A binder for this site on the DUF7344 domain-containing protein from Halorussus had to cover aromatic and aliphatic side chains on a largely helical surface while accommodating the acids and arginines around them. Burying nonpolar surface is generally favorable, but burying a charge without a partner is costly. All structures and binding effects described here were computed, and none was measured.

Target sequence: MEFETAFDLLSNEYRRAVVALLDEEGSVPRDKLTARLLARGVGVSAEDDRTNRRQLRIALHHNHLPRLADAGVVTDDGEAITPTEELADLAAWLDESSHVAPTATTDLDDQLLAFYA

Starting minibinder, 68 residues: SNNWDSNDDIKKDFREIKRALKKAKDKKEALKVLIKFKRSVEKSKMDTDNKQLLIIFIRILIKKVAKS

The predicted pose of the binder on its target:
């Protein structure tokens, strides 16, 4: 999977959560996906009601799942959302990102360039 | 995420970086391209969450190129 495509797909919190969920659980029934994301604390405050759940379901099924399917990351047969091998590659990007300290270190960049000079 | 989807300037930068990486003759040129891109992202007005994610992804690429 190209870097640009991987970043575009993972640039949204809901798409990151779907990728992580499917990597951990495998195929998920289509009508259970929203509830499982909510159980993981995705995109909700503790005070939110049925409106928040409905908005998440709409966003998932009308935006995020189609984008993941178009990229070949999932299949959606109307019954279940199933990860593909492309999802595993995308999940590896996500896992590596959780282990990288968010430090911008100009010294490391300069050291790499000097080493390969 | 809406800022990323509608940000034509960043998408144009991706295309330029992709072309420059294809033209890179060795690790040193590839690393220069990636480090320059990372620094440009650090200075950008991109939203903070997407900026941090992109910087992390570029660092992962830098590590992969350095190891190859």
């Amino acid at each position: 999977m190209e870097f640009e495509t991987a970043f575009d797909l993972l640039s949204n919190e809901y798409r990151r959560a779907v990728v992580a969920l499917l990597d951990e659980e495998g195929s998920v029934p289509r009508d259970k996906l929203t509830a499982r994301l909510l159980a993981r604390g995705v995109g909700v405050s503790a005070e939110d009601d049925r409106t928040n759940r409905r908005q998440l379901r709409i966003a998932l099924h009308h935006n995020h799942l189609p984008r993941l399917a178009d990229a070949g990351v999932v299949t959606d047969d109307g019954e279940a959302i199933t990860p593909t091998e492309e999802l595993a590659d995308l999940a590896a990007w996500l896992d590596e990102s959780s282990h990288v300290a968010p430090t911008a270190t100009t010294d490391l960049d300069d050291q790499l360039l000097a080493f390969y000079a | 995420s809406n800022n990323w989807d509608s940000n034509d300037d960043i998408k144009k930068d991706f295309r330029e970086i992709k072309r420059a990486l294809k033209k890179a003759k060795d690790k040193k040129e590839a690393l220069k391209v990636l480090i320059k891109f990372k620094r440009s992202v650090e200075k950008s007005k991109m939203d903070t969450d997407n900026k941090q994610l992109l910087i992390i992804f570029i660092r992962i690429l830098i590590k992969k190129v350095a190891k190859s």

The binder began with an N-terminal loop followed by three helices. Helix 3 lay against target F3, F7 and W93, helix 2 faced target D109, D110, L113 and Y116, and the loop and helix 1 met the target's N-terminal helix. Each mutant carried several replacements in the binder and was compared with the working design, the best found up to that point.

Following L53Q and L61F, both in helix 3, the binder was predicted to bind about as strongly as before. L53 had rested on target F7, whereas glutamine lay against target R16 and hydrogen-bonded to S97. F61 kept the leucine's contact with target F3 but lost W93. New polar contacts may have offset lost packing, and the starting sequence remained the working design.

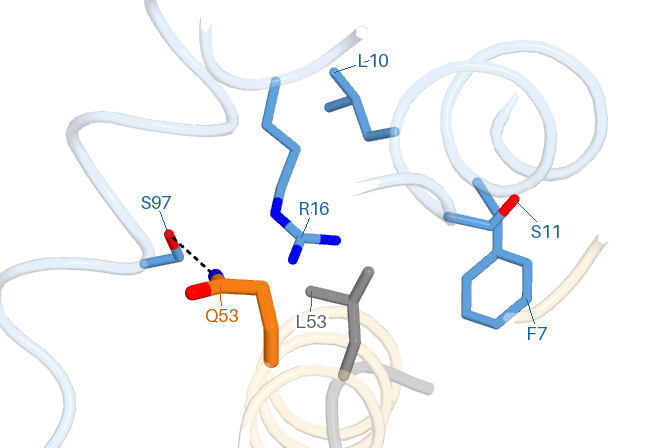
L53Q is shown near target F7, R16 and S97, with the old side chain gray, the new one orange and target residues blue. Dashes in these pictures mark polar contacts in a single prediction; the text follows the consensus of the predictions, so the two can differ.

Put simply, D5I in the loop and K11P in helix 1 made the binder stick less tightly in the prediction. D5 had formed a salt bridge with target R67, although it also sat near the like charge of target D8, and K11 had no steady partner. The mutant could not be placed reliably. Isoleucine cannot form that bridge and proline tends to disrupt helices, so either could have been responsible.

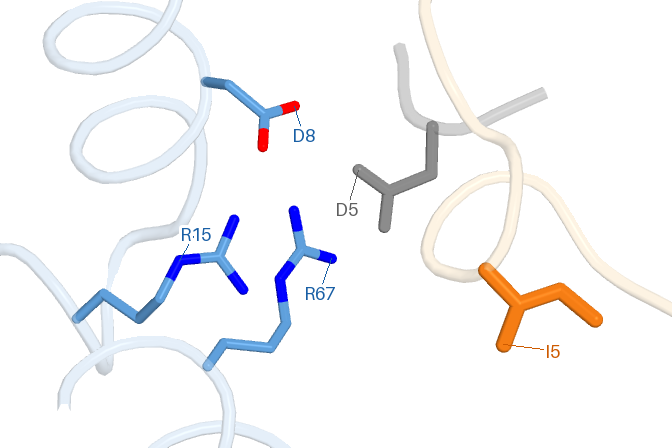
D5I is laid onto the earlier pose, beside target D8, R15 and R67.

Predicted binding under F14L, L54F and R59M was severely impaired. In helix 1, F14 had covered target F3 and E4. In helix 3, L54 had touched target F3 and F7, and R59 had hydrogen-bonded to the backbone of target A101. No dependable complex emerged. Crowding at position 54 and the loss of the arginine's hydrogen bond were both plausible causes.

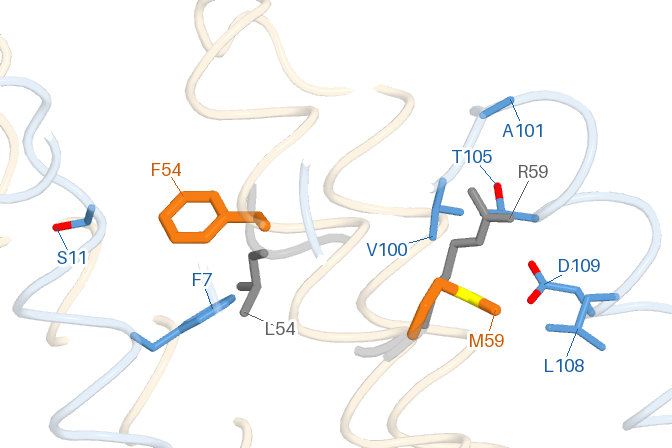
R59M and L54F are shown with target residues including F7, V100 and A101.

The K22A, L54T and I56H mutant showed reduced binding in the model, and its position on the target was uncertain. K22 in helix 1 had made no lasting contact, but L54 had lain on target F3 and F7, and I56 on target S97 and V100. Making both helix 3 side chains more polar probably weakened that packing.

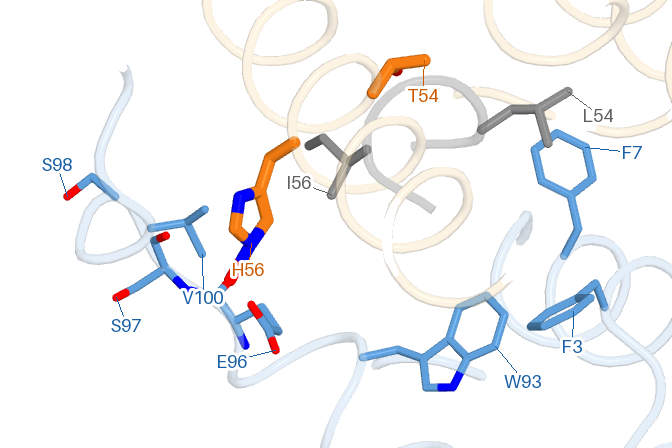
I56H and L54T are shown among target F3, F7, W93, S97 and V100.

Following W4M, F14M and K38R, the binder was expected to bind more weakly. W4 had leaned on target F7 and D8, F14 on target F3 and E4, and K38 in helix 2 had paired with target D109. Arginine kept the charge, while the methionines gave up broad, rigid rings. With no trustworthy pose, these effects could not be separated.

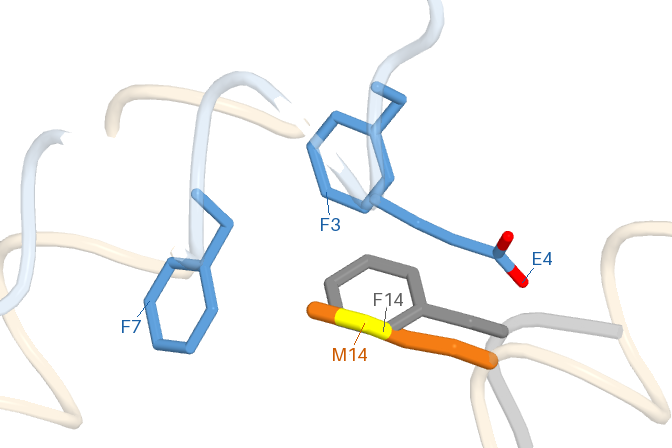
F14M is shown beside target F3, E4 and F7.

Together, I10M and I56F made the binder stick more tightly in the prediction, and this mutant became the working design. I10, in the loop, had lacked a steady contact, but methionine reached target S11. F56 retained the isoleucine's contacts with target S97 and V100 and extended to W93 and E96, suggesting room there for a larger nonpolar side chain. The pose also shifted, moving binder W4 from target F7 and D8 to Y14, Q55 and L56, so the gain could not be assigned to one contact.

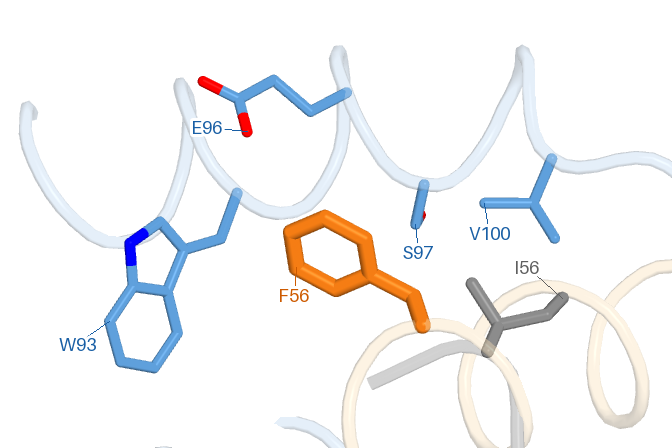
I56F is shown against target W93, E96, S97 and V100.

Computed binding under N50D and L53D was greatly impaired, and no convincing pose was found. In the working design, N50 in helix 3 hydrogen-bonded to target R16, and L53 now sat against target L10, R16 and L94. Aspartate might have seemed a good partner for the arginine, but at position 53 it would also have put a charge against leucines, a likely penalty.

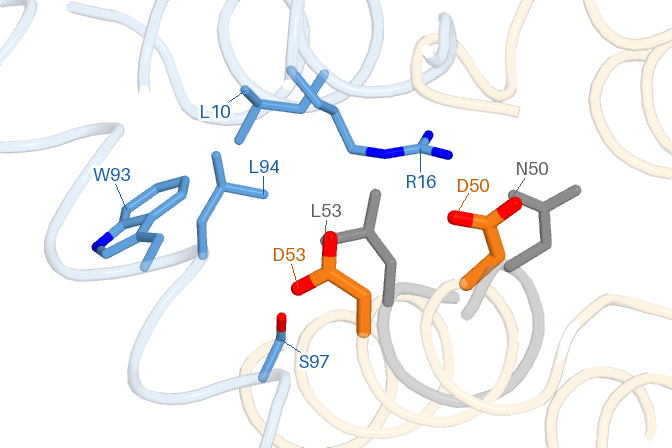
L53D and N50D are laid onto the earlier pose, near target L10, R16 and L94.

The D8E and L53A mutant showed sharply reduced predicted binding, with no well-defined placement. Binder D8, in the loop, had touched target N12, and glutamate lengthened it without changing its charge. Alanine was probably too short to fill the space between target L10, R16 and L94, although its effect was not tested alone.

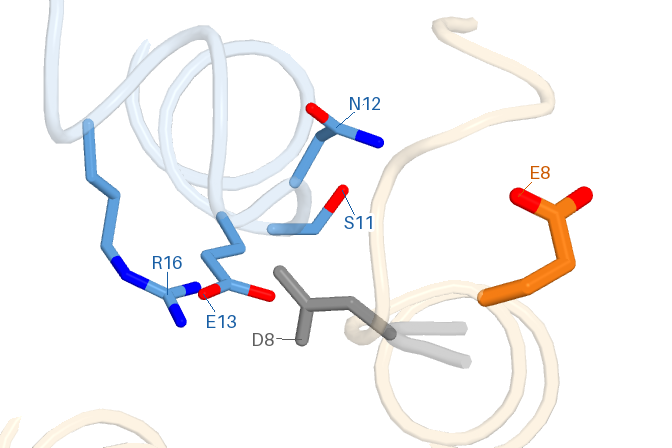
D8E is laid onto the earlier pose, near target S11, N12, E13 and R16.

Following E42Q and L53I, the binder was predicted to bind far more strongly, and both replacements entered the working design. E42 in helix 2 had touched target T103 and A104. Glutamine lay on P102 and T103 and hydrogen-bonded to the A104 backbone, which an amide can do as a donor. I53 kept target L10 and R16 but left L94, while binder M10, F14 and F57 gained contacts with target F7, F3 and A6, respectively. Removing a charge and reshaping the aliphatic side chain may have let the helices seat better.

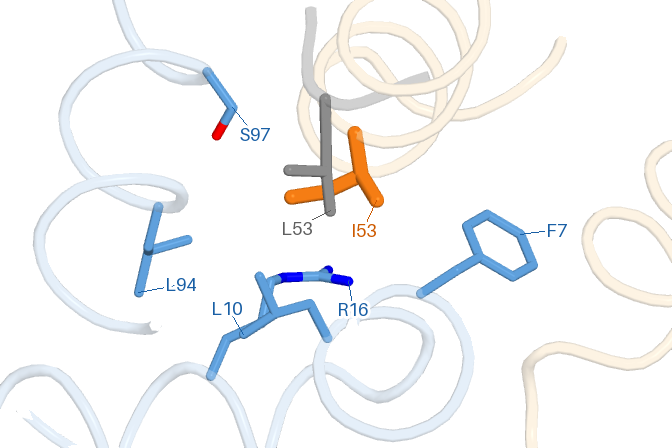
L53I is shown among target F7, L10, R16, L94 and S97.

In the model, R39D and L54A made the binder stick much less tightly. R39 in helix 2 had formed a salt bridge with target D110, whereas aspartate, carrying the same charge as that residue, found no steady partner. Alanine only grazed target F7, which L54 had covered. Binder I60 also lost target W93, consistent with loosening beyond the replaced residues.

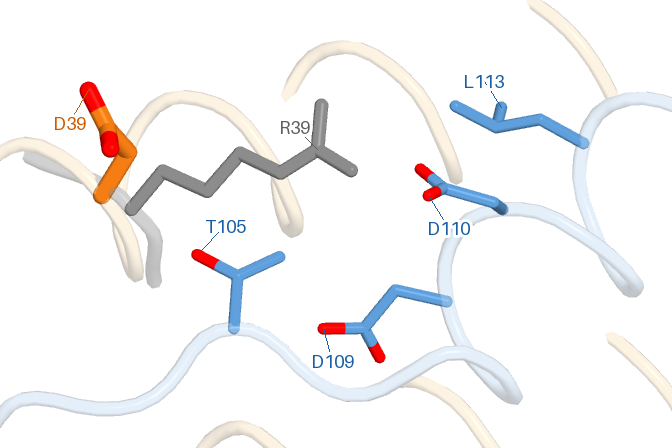
R39D is shown near target D109, D110 and L113.

Binding under N7V and K11L was predicted to be impaired. Valine in the loop touched target F7 and S11 but lacked the hydrogen bond N7 had made to the S11 backbone. K11, which by now paired with target D8 despite lying near R67, gave way to a leucine resting on target E4. The pose moved, and a new salt bridge from binder D49 to target R16 apparently did not repay the lost polar contacts.

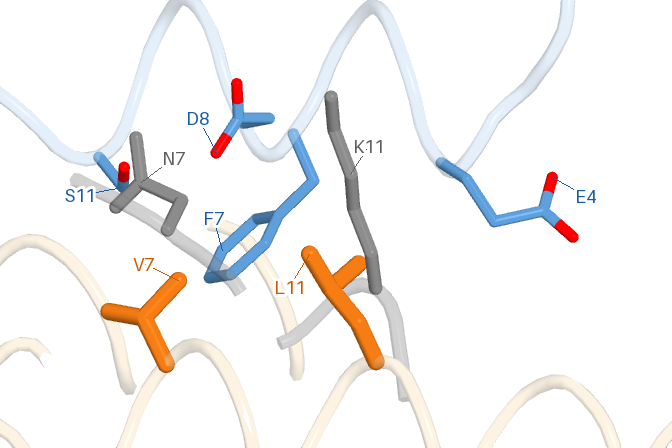
N7V and K11L are shown near target E4, F7, D8 and S11, with the old binder laid onto the new pose.

The N2V and F14Y mutant showed essentially unchanged computed binding and was not adopted. Position 2 in the loop only brushed the target with either side chain. Tyrosine kept the phenylalanine's contacts with target F3 and F7 and added a hydrogen bond to E4. That may have been offset elsewhere, since binder K28 lost target Y116 and binder I60 lost target W93.

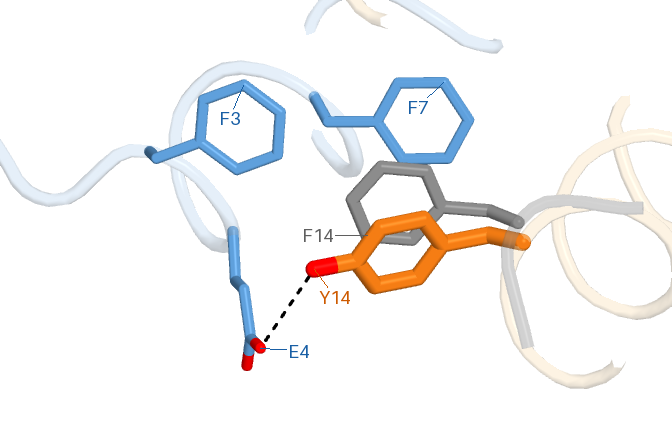
F14Y is shown beside target F3, E4 and F7.

Following K28E and Q42A in helix 2, the binder was expected to bind about as strongly as before, so the working design stood. K28 had lain along target Y116 and A117, while glutamate scarcely reached A117. Alanine kept only target T103, giving up P102 and the backbone hydrogen bond. Meanwhile binder K38 switched from target D109 to D110, and binder R59 paired with D109. The glutamine's hydrogen bond therefore seemed dispensable, at least with this rearrangement.

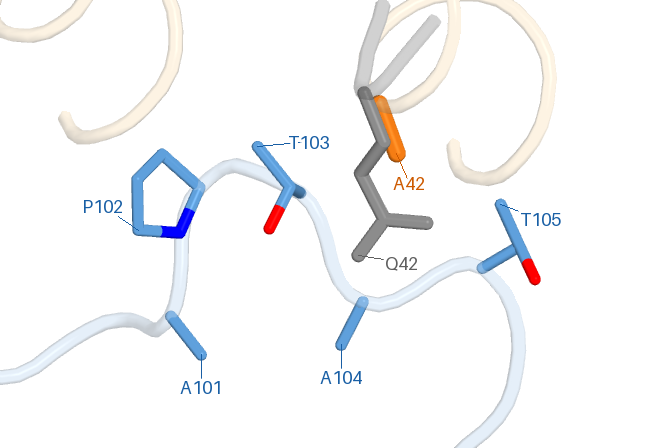
Q42A is shown beside the target loop from A101 to T105.

Put simply, K11E and Q52L made the binder stick far less tightly in the prediction. Reversing the charge at position 11 gained a salt bridge with target R67 but placed an acid next to target D8. Q52 in helix 3 had hydrogen-bonded to the backbone of target S98 and V100, whereas leucine could only rest on V100 and P102. Binder T48 and K51 also lost target P102, suggesting that the glutamine had helped hold this end of the helix.

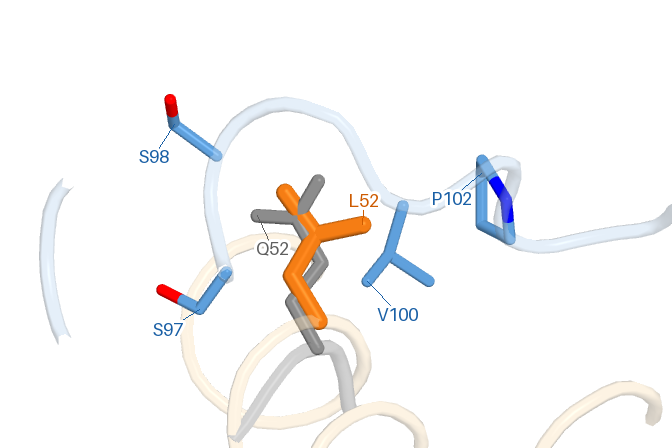
Q52L is shown near target S97, S98, V100 and P102.

Modelled binding under K11Q, F14K and A30K was improved, and all three were carried forward. Q11 hydrogen-bonded to target D8 without bringing a positive charge near R67. K14 gave up the phenylalanine's contact with target F3, but still lay on F7 and formed salt bridges with E4 and D8. Lysine plausibly suited this boundary because it has a hydrocarbon stem and a charged tip. Binder D8 also gained salt bridges with target R15 and R67, while position 30 in helix 2 had no steady contact before or after.

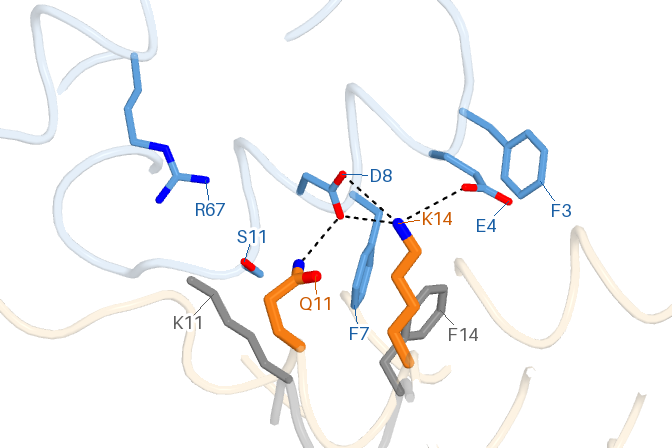
F14K and K11Q are shown near target E4, F7, D8 and R67.

The R39K, F56H and R59F mutant showed greatly reduced predicted binding and could not be positioned with confidence. Lysine preserved the charge that R39 had offered target D110, and R59 had by then only skimmed target V100. F56, however, had spanned target W93, E96, S97 and V100. The smaller, more polar histidine was a reasonable suspect, having also appeared in an earlier weakened mutant.

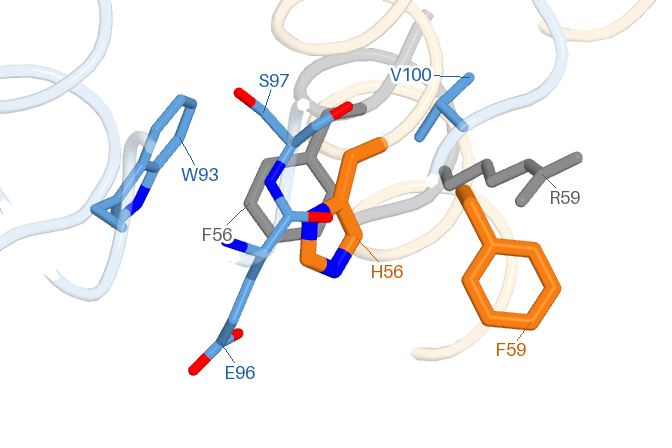
F56H and R59F are laid onto the earlier pose, near target W93, E96, S97 and V100.

Following D8Q and F57G, the binder was predicted to bind much more weakly, and its pose was unresolved. Binder D8 had hydrogen-bonded to target S11 and paired with R15 and R67, and neutral glutamine could not keep those salt bridges. F57 had covered target F3, E4 and F7. Glycine removed that ring and probably destabilized helix 3 as well.

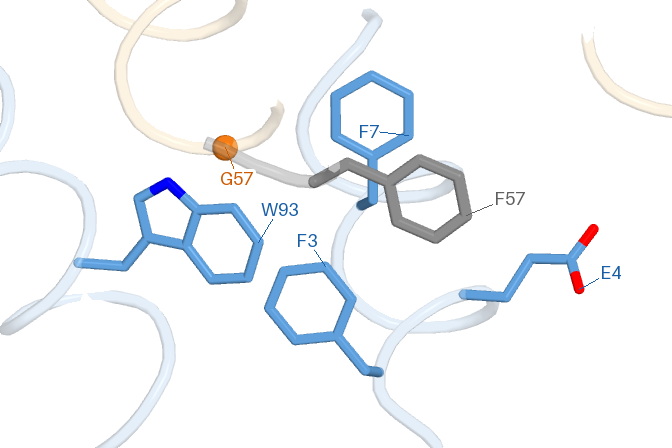
F57G is shown with target F3, E4, F7 and W93.

The best design overall carried I10M, K11Q, F14K, A30K, E42Q, L53I and I56F. It was predicted to bind far better than the start, through a confidently modelled interface.

Final sequence: SNNWDSNDDMQKDKREIKRALKKAKDKKEKLKVLIKFKRSVQKSKMDTDNKQILIFFIRILIKKVAKS

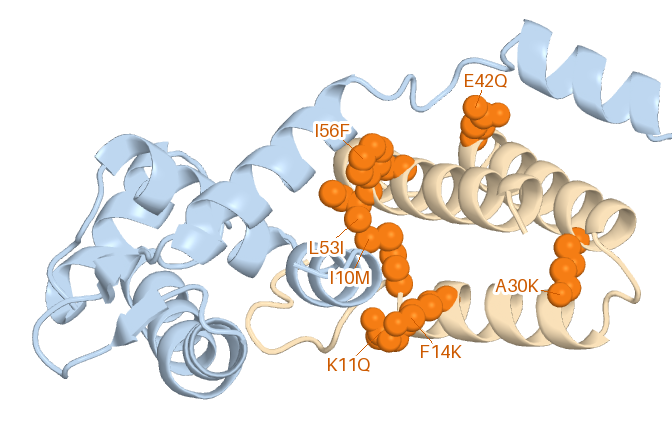
The whole final complex is shown with the target pale blue, the binder pale orange and the side chains that differ from the start as orange spheres.

The predictions favored a nonpolar face on binder helix 3, with I53, L54, F56, F57, I60 and L61 covering target F3, F7, W93 and V100. Isoleucine at 53 and phenylalanine at 56 featured in the gains, while every mutant that replaced L54 fared worse. Position 53 tolerated glutamine in the starting pose, but mutants with aspartate or alanine there did poorly, as did those with histidine at 56 or glycine at 57.

Around that face, the predictions favored matched polar groups: an acid at binder position 8 for target R15 and R67, a neutral amide at 11 for target D8, lysine at 14 for target E4 and D8, and K38 and R39 for target D109 and D110. Binder N50 and Q52 supplied hydrogen bonds to target R16 and the S98 and V100 backbone, and binder W4 offered a ring to target Y14, Q55 and L56. Binder positions 2, 28 and 42 appeared more forgiving. Since no replacement was tested alone, these preferences remained inferences, but the predictions argued against hollowing out the nonpolar face, placing acids beside target D8 or D110, and trading hydrogen bonds at the rim for hydrocarbon.